The binder covered a small patch on prophage P1 protein 12, a phage transcription regulator from Lactobacillales. The patch comprised the end of one helix, a short loop and the start of the next helix, with charged side chains on either flank and exposed backbone between them.

Target sequence: MTYTLRIRELRQKLGLSQSALADKSGVPQTTISAIESGTNLTYETAKKLARALGVSTDELSVEVTE

Starting design, an antibody Fv: VH: EVQLLESGGRLVQPGGSLTLSCAASGFTFSKYNMSWLRQAPGKGLEWVSGILGKNGLTYYAASVKGRFTISRDNSKNTLYLQMNSLTADDTAVYYCAKGLWEDDGALPFDYWGQGTLVTVSS VL: DIQMTQSPSTLSASVGDRVNITCRASQSVFKMLAWYQQKPGKAPKFLMYKASNLATGVPSRFSGSGSGTEFTLTISSLQPDDFATYYCQHYLQAPTTFGQGTKVEIK

Co-folded model of the target and the binder:
Amino acid sequence: MTYTLRIRELRQKLGLSQSALADKSGVPQTTISAIESGTNLTYETAKKLARALGVSTDELSVEVTE
Amino acid sequence: EVQLLESGGRLVQPGGSLTLSCAASGFTFSKYNMSWLRQAPGKGLEWVSGILGKNGLTYYAASVKGRFTISRDNSKNTLYLQMNSLTADDTAVYYCAKGLWEDDGALPFDYWGQGTLVTVSS
Amino acid sequence: DIQMTQSPSTLSASVGDRVNITCRASQSVFKMLAWYQQKPGKAPKFLMYKASNLATGVPSRFSGSGSGTEFTLTISSLQPDDFATYYCQHYLQAPTTFGQGTKVEIK
């Protein structure tokens, strides 16, 4: 089972910059940049980003069938 | 160093079409978000449309969505605005503006052109 | 859409005065707020980003404060070059919007 993170997609849909998402979520902009480049995120960081993006934590990812 | 020069503004009849151009120099054009803004005579500033540098995603104000199309040609360092179905409410000086950072969202604008006047009148 | 409202619309002041211009957002924009100066017949000039960070070359008599929904641009001692119209802009998300402007005039 493989999941792809939707954080960049959800952020861009709102027209949010990485720095705007950082301010809104309380997650450092450098951490957001790393996550969008493929770094794993902690559950605490996932909760912060989900709240800022207006979604549930489950909505931050989509299952990829291979 | 950074220079933005708009052109193409003229008098157009209601319902008409017009393309604006903005020639950019002094920075790596392809890396930066670009926007069109406008200012009706004696009025305030209004953001019209933006286009991201990296992936070319476009954004529009509700007042122009479906009528205006923003585009860019990175090989010519040129930003464009195609305006269709023009009305008197579109009469304004149109500015080309550069986003402050290479970020891929809404941004402040650190450099502006001098503007080109579009008049929509019968 | 997020609406930006400036006050006052027009402000009469003398050289040397301390001037405050207020910008209010219809919802929180955190610190994603910029300020611009515009003189008649000219393009806007970028003054400030993230509510309080001065753009390159902007004199230190300009300062900004606020977060969330209320922001203030302050000119500590007004100079002849500062008579202009000032605009705030939120850049939290698209669409980005501007306040209606505050004209600072000679008293």
């Amino acid at each position: 089972m493989t999941y792809t993170l939707r954080i960049r997609e959800l952020r861009q849909k709102l027209g949010l910059s990485q720095s705007a998402l950082a301010d809104k979520s309380g997650v450092p902009q450098t951490t957001i940049s790393a996550i969008e480049s493929g770094t794993n995120l902690t559950y605490e960081t996932a909760k912060k980003l989900a709240r800022a993006l207006g979604v549930s934590t489950d909505e931050l990812s989509v299952e990829v069938t291979e | 160093e950074v220079q933005l020069l708009e052109s193409g503004g003229r008098l157009v009849q209601p319902g008409g079409s017009l393309t604006l151009s903005c020639a950019a120099s002094g920075f790596t054009f392809s890396k930066y978000n670009m926007s069109w803004l406008r200012q009706a005579p004696g009025k305030g500033l209004e953001w019209v449309s933006g286009i991201l540098g990296k992936n070319g995603l476009t954004y529009y104000a509700a007042s122009v969505k479906g009528r205006f199309t923003i585009s860019r040609d990175n090989s010519k360092n040129t930003l464009y605005l195609q305006m269709n179905s023009l009305t008197a409410d579109d009469t304004a000086v149109y500015y080309c503006a550069k986003g402050l950072w290479e970020d891929d969202g809404a941004l402040p604008f650190d450099y502006w052109g001098q503007g080109t006047l579009v008049t929509v009148s019968s | 859409d997020i609406q930006m409202t400036q006050s006052p619309s027009t402000l009469s002041a003398s050289v040397g005065d301390r001037v405050n211009i207020t910008c209010r957002a219809s919802q929180s924009v955190f610190k994603m707020l910029a300020w611009y100066q515009q003189k008649p017949g000219k393009a806007p000039k970028f003054l400030m980003y993230k509510a309080s960070n001065l753009a390159t070359g902007v004199p230190s008599r300009f300062s900004g404060s606020g977060s969330g929904t209320e922001f203030t641009l302050t000119i500590s001692s007004l100079q002849p070059d500062d008579f202009a119209t000032y605009y705030c802009q939120h850049y939290l998300q698209a669409p980005t919007t501007f306040g209606q402007g505050t004209k600072v005039e000679i008293k």

All structures and all gains or losses in binding were computed, and none was checked by experiment. Residues marked heavy or light belong to the binder and the others to the target, with numbering sequential along each chain rather than by an antibody scheme. Each step was made on the template, the best design up to then, and compared with it.

## Step 1: heavy 55 and light 94

The first swaps were N to G at heavy position 55 and A to M at light position 94. Heavy N55 had only grazed Q12, while light A94 made a backbone-to-backbone hydrogen bond with L14. The pair was predicted to be advantageous and became the template.

Heavy G55 made no lasting contact. Light M94 kept the backbone bond and also lay against G15. Covering that glycine may have helped, though neither swap was tried alone.

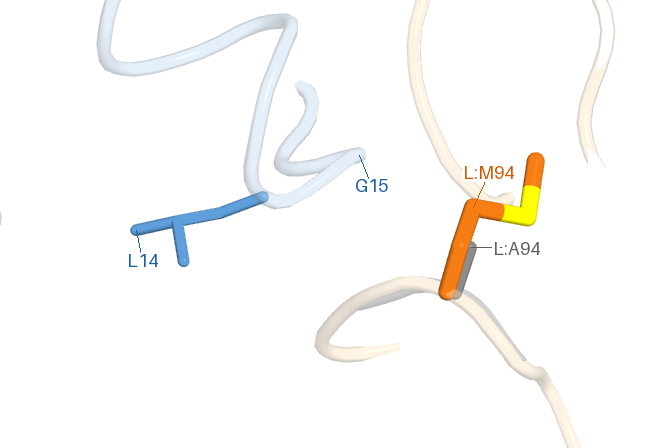
Light A94M beside target L14 and G15, with the old side chain gray, the new one orange and target residues blue. These views use one predicted model apiece and draw its polar contacts as dashes; the text goes by what most predictions agree on, which may be fewer bonds.

## Step 2: heavy 59 and light 93

Y to H at heavy position 59 came with Q to I at light position 93. The tyrosine had hydrogen-bonded to the Q12 backbone and rested on G15, and the glutamine had leaned on L16. This design was predicted to bind more weakly.

Light I93 still met L16, but heavy H59 only brushed Q12, K13 and G15. The shorter ring probably could not reach the backbone as tyrosine had.

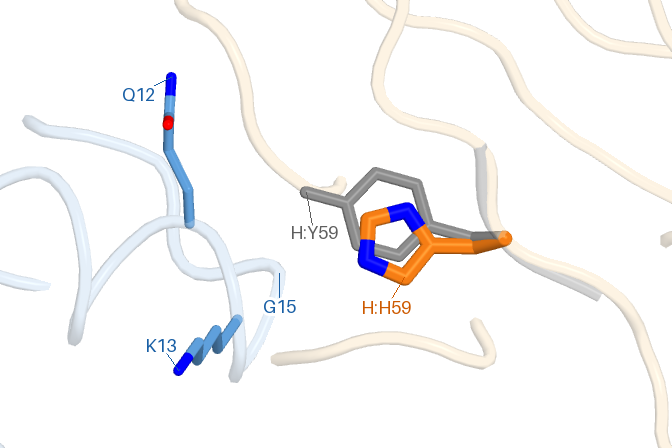
Heavy Y59H with target Q12, K13 and G15.

## Step 3: heavy 105

G to V at heavy position 105 replaced a CDR-H3 residue that skimmed G15, L16 and S17. The swap was predicted to be severely damaging.

No reliable bound arrangement emerged. A branched side chain may not fit so near the target loop, or CDR-H3 may need a backbone shape that glycine adopts more easily.

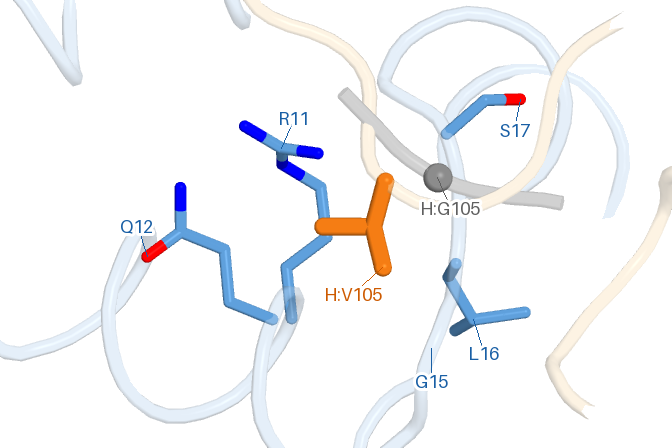
Heavy G105V with target R11, Q12, G15, L16 and S17.

## Step 4: heavy 57 and 107

The heavy chain received L to I at position 57 and L to E at position 107. The former leucine had rested on Q12, and the latter had hardly reached S17. Tighter binding was predicted, and both swaps entered the template.

Heavy I57 stayed on Q12, and heavy E107 had no persistent partner. Elsewhere, light Q93 gained a hydrogen bond to K24, light M32 traded D23 for S19, and heavy D103 let go of S17 and Q18. The binder may have settled slightly differently, but the contacts did not single out either swap.

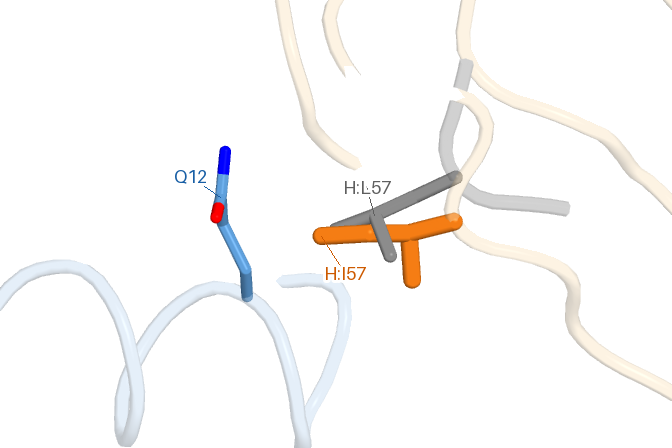
Heavy L57I with target Q12.

## Step 5: heavy 59 and light 50

Y to N at heavy position 59 was combined with K to G at light position 50. The tyrosine had bonded to the Q12 backbone and covered Q12 and G15, while the lysine by now only grazed S19 and D23. The result was predicted to bind far more weakly.

Heavy N59 scarcely reached Q12 and K13, light G50 had no stable contact, and light Q93 lost its bond to K24. Losing the ring probably mattered, and removing a positive charge near D23 may have added to the cost.

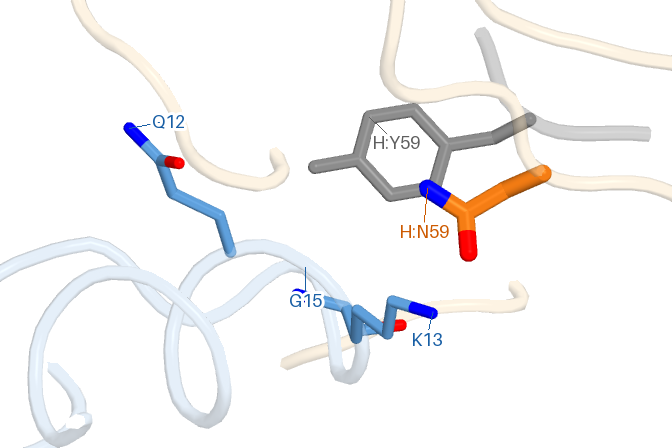
Heavy Y59N with target Q12, K13 and G15.

## Step 6: heavy 104 and light 94

This step made D to E at heavy position 104 and M to V at light position 94. The aspartate had formed a salt bridge with R11 and both hydrogen-bonded and nestled against Q12. The methionine had held the L14 backbone and covered G15. Together the swaps were predicted to be highly damaging.

Heavy E104 bridged to R8 and R11 and hydrogen-bonded to R11 and Q12, but no longer fitted snugly against Q12. Light V94 kept the methionine's contacts. Heavy D103 regained S17 and Q18, light M32 regained D23, and light Q93 released K24. The longer acid may have shifted the fit, though the contacts explained so large a loss poorly.

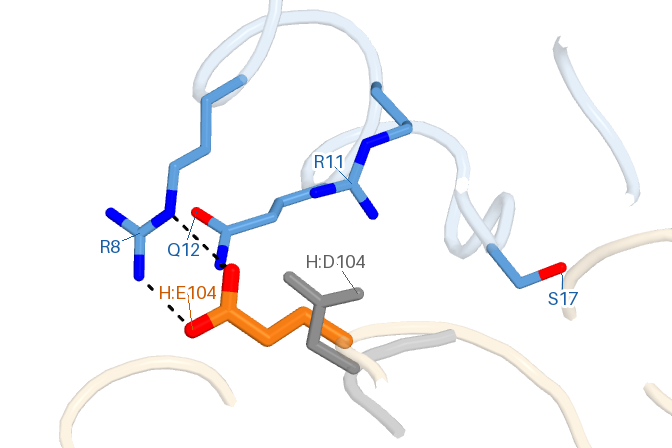
Heavy D104E with target R8, R11, Q12 and S17.

## Step 7: light 92

The lone swap was L to W at light position 92, where leucine had sat against L16. Predicted binding fell sharply.

The complex could not be modelled with confidence. Tryptophan was probably too bulky to reproduce the close fit between the leucines.

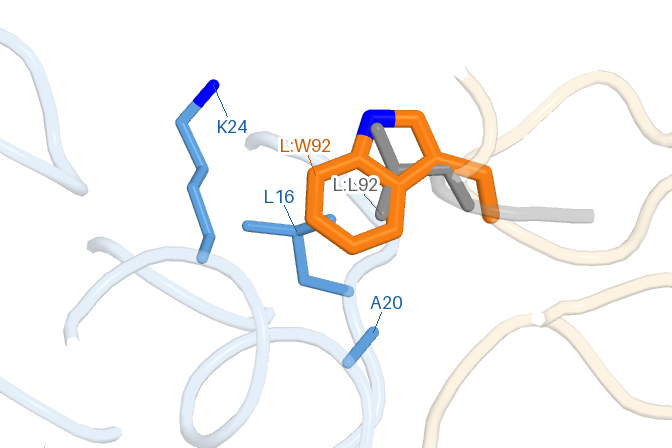
Light L92W with target L16, A20 and K24.

## Step 8: light 30 and 92

The light chain took F to L at position 30 and L to F at position 92. Light F30 had lain across D23 and K24, and light L92 against L16. The exchange was predicted to be very damaging.

Again the binder had no dependable placement. Both sites stayed hydrophobic, which suggested that shape mattered at one or both.

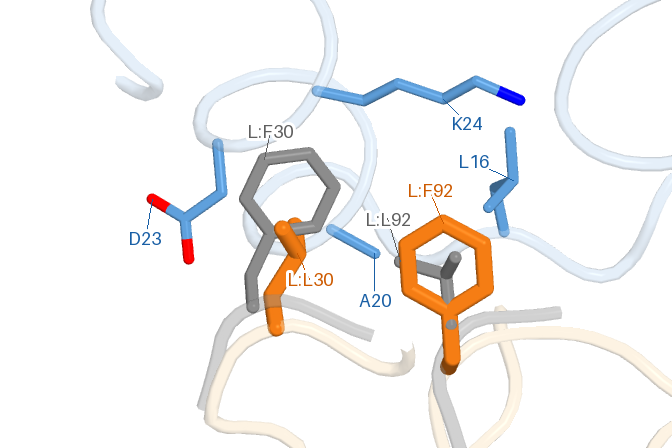
Light L92F and F30L with target L16, A20, D23 and K24.

## Step 9: heavy 59

Y to R at heavy position 59 replaced the ring that covered Q12 and G15 and bonded to the Q12 backbone. Much weaker binding was predicted.

Arginine kept the hydrogen bond but lost the close surface contact. Light Q93 also lost K24, while heavy D103 returned to S17. The bond alone was apparently not enough, and a positive charge may also be unwelcome near R11 and K13.

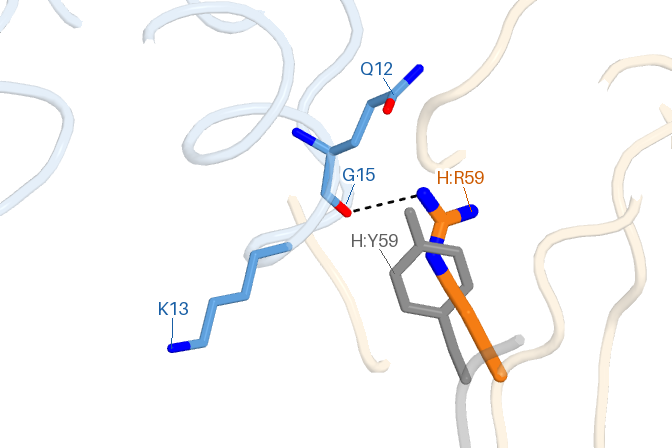
Heavy Y59R with target Q12, K13 and G15.

## Step 10: light 32

M to Y at light position 32 changed a residue that rested on S19 and A20. The design was predicted to bind much more tightly and became the template.

Light Y32 lay along S19, A20 and D23, hydrogen-bonding to D23 and to the backbone of S19 and A20. Light L92 additionally reached K24. Small side chains leave this part of the helix accessible, which probably suited a flat ring with a polar tip.

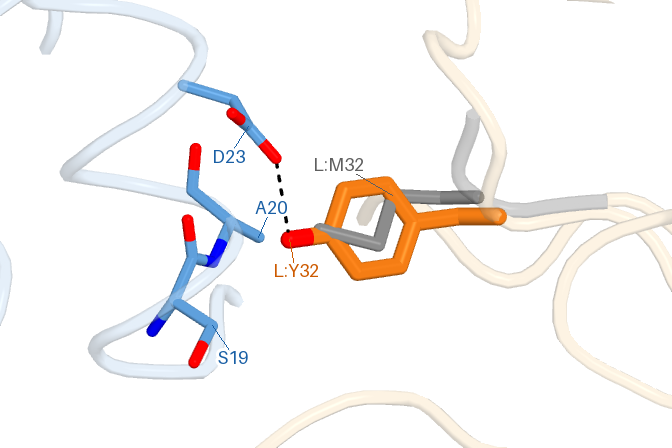
Light M32Y with target S19, A20 and D23.

## Step 11: heavy 106 and light 92

A to L at heavy position 106 accompanied L to W at light position 92. The alanine had made a backbone-to-backbone bond with G15, and the leucine had touched L16 and K24. A large loss of binding was predicted.

Heavy L106 kept the bond and pressed against G15, while light W92 left L16 for A20, D23 and K24. Heavy Y59 lost G15, light F30 lost K24, and light Q93 lost L16. The added bulk seemingly displaced its neighbours, and step 7 made tryptophan the likelier cause.

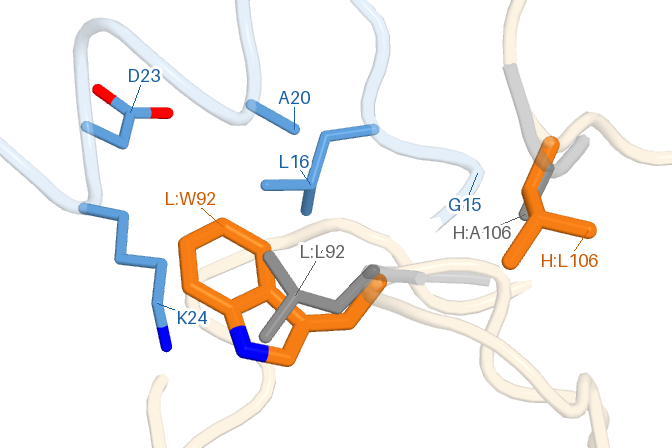
Light L92W and heavy A106L with target G15, L16, A20, D23 and K24.

## Step 12: heavy 104 and light 94

D to E at heavy position 104 and M to V at light position 94 were repeated, now alongside light Y32. The old residues had again engaged R11 and Q12, and L14 and G15, respectively. The pair was predicted to be damaging, though less so than before.

Heavy E104 bridged to R8 and R11 and bonded to Q12, again without aspartate's close fit. Light V94 preserved the contacts at its position, and light L92 gained A20. Reaching another arginine evidently did not offset the combined cost.

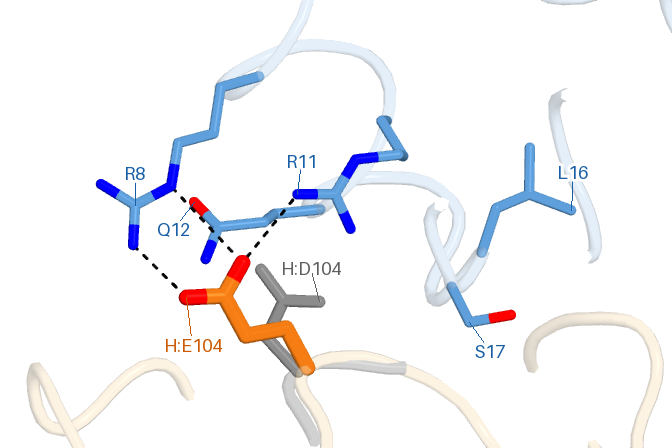
Heavy D104E with target R8, R11, Q12, L16 and S17.

## Step 13: heavy 57 and light 30

I to V at heavy position 57 was paired with F to D at light position 30. The isoleucine had rested on Q12, and the phenylalanine on D23 and K24. This variant was predicted to bind far more weakly.

Heavy V57 only brushed Q12, light D30 sat close to the like charge of D23, and light L92 lost K24. Repulsion and reduced hydrophobic cover were both plausible causes.

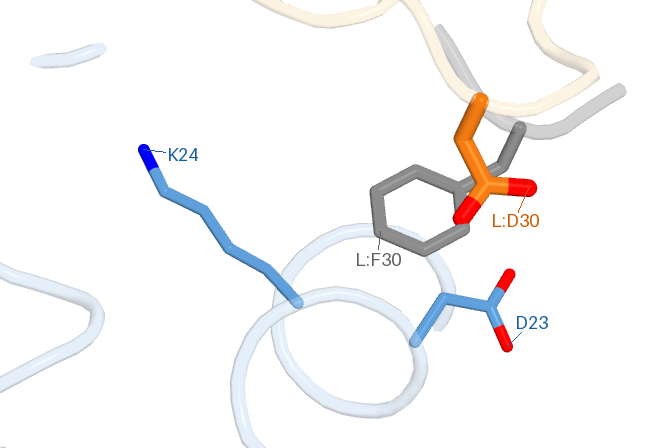
Light F30D with target D23 and K24.

## Step 14: heavy 52 and 104

The heavy swaps were L to I at position 52 and D to L at position 104. Heavy L52 had just grazed Q12, whereas heavy D104 had engaged both R11 and Q12. The prediction was for weaker binding.

Heavy I52 made no lasting contact, heavy L104 merely skimmed S17, and light L92 came away from L16 and K24. Leucine can form neither the salt bridge nor the side-chain hydrogen bond, the likeliest reason for the decline.

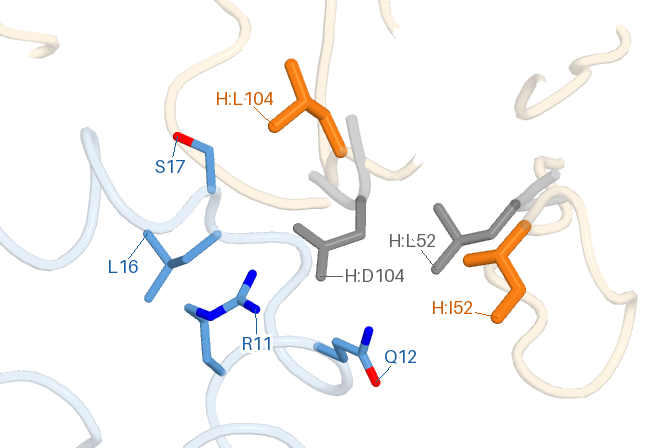
Heavy D104L and L52I with target R11, Q12, L16 and S17.

## Step 15: heavy 105 and light 32

G to L at heavy position 105 went with Y to S at light position 32. The glycine had skirted the target loop, and the tyrosine had bonded to and covered S19, A20 and D23. The combination was predicted to be severely damaging.

No trustworthy complex was obtained. Either swap could have been responsible, since leucine added bulk where valine had been costly and serine has a hydroxyl without tyrosine's reach or ring.

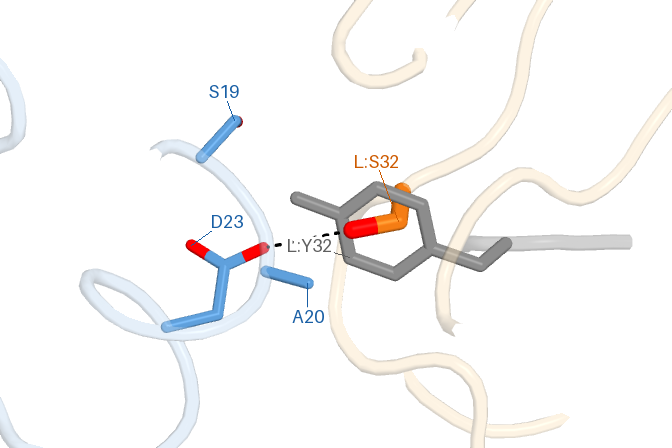
Light Y32S with target S19, A20 and D23.

## Step 16: light 94

M to W at light position 94 replaced the residue that bonded to the L14 backbone and covered G15. The new design was predicted to bind more weakly.

Tryptophan kept both interactions, and only the contact of light L92 with K24 disappeared. The rigid ring may have nudged CDR-L3, but the contacts said little more.

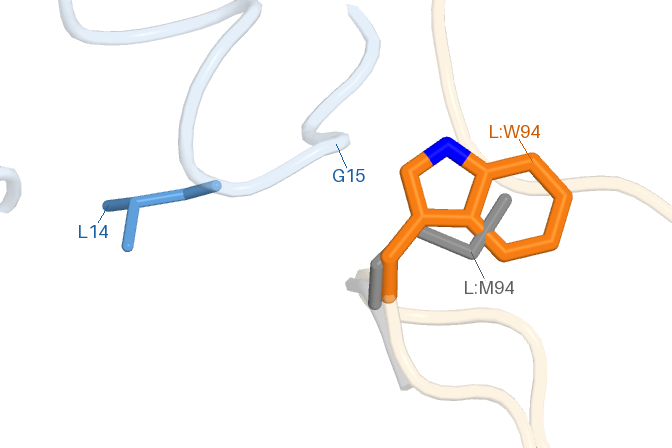
Light M94W with target L14 and G15.

## Step 17: heavy 57 and light 92

I to N at heavy position 57 was made with L to S at light position 92. The old side chains had lain against Q12, and against L16 and K24, respectively. Binding was predicted to weaken greatly.

Heavy N57 hardly met Q12, and light S92 only brushed G15, L16 and A20. The polar replacements probably left uncovered the surface that the aliphatic residues had buried.

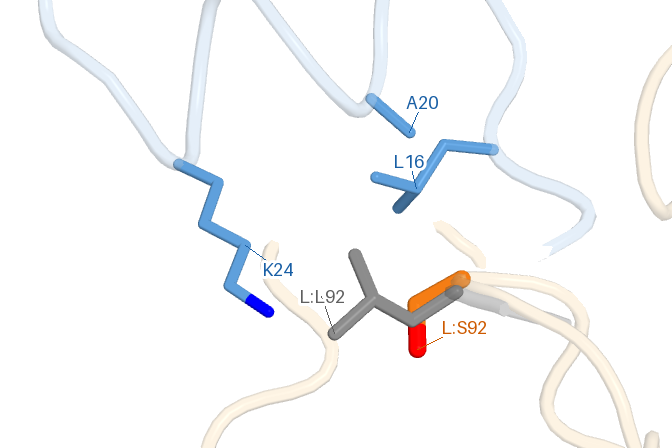
Light L92S with target L16, A20 and K24.

## The resulting design

The best design was the template from step 10, carrying heavy G55, I57 and E107 and light Y32 and M94. Its interface was modelled with confidence, and it was predicted to bind far more tightly than the starting design.

Final sequence: VH: EVQLLESGGRLVQPGGSLTLSCAASGFTFSKYNMSWLRQAPGKGLEWVSGILGKGGITYYAASVKGRFTISRDNSKNTLYLQMNSLTADDTAVYYCAKGLWEDDGAEPFDYWGQGTLVTVSS VL: DIQMTQSPSTLSASVGDRVNITCRASQSVFKYLAWYQQKPGKAPKFLMYKASNLATGVPSRFSGSGSGTEFTLTISSLQPDDFATYYCQHYLQMPTTFGQGTKVEIK

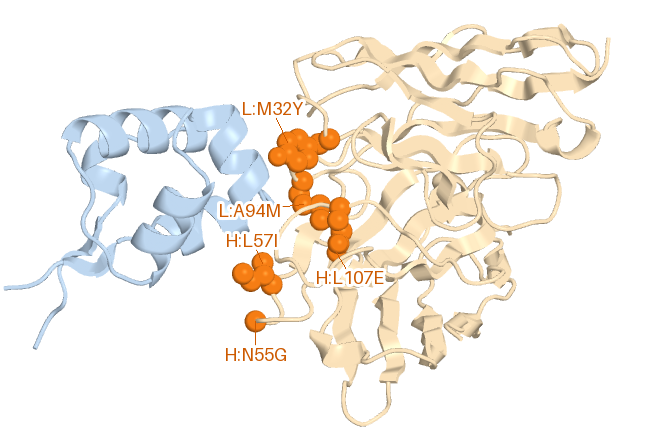
The whole final complex, with the target pale blue, the binder pale orange and side chains that differ from the start as orange spheres.

Around R11 and Q12, the predictions favored a short acid at heavy 104, an aliphatic side chain such as isoleucine at heavy 57, and tyrosine at heavy 59 to supply both a ring and a hydrogen bond. Around L14 and G15, they favored backbone bonds from heavy A106 and light M94, with glycine kept at heavy 105. From L16 to K24, they favored leucine at light 92, phenylalanine at light 30 and especially tyrosine at light 32, the only swap predicted to help on its own.

They argued against side chains at heavy 105, aromatic bulk at light 92 or 94, and the replacements tried for heavy Y59. On the evidence of paired swaps, they also disfavored an acid beside D23, removing the charge at heavy 104, and small or polar residues at heavy 57 and light 92.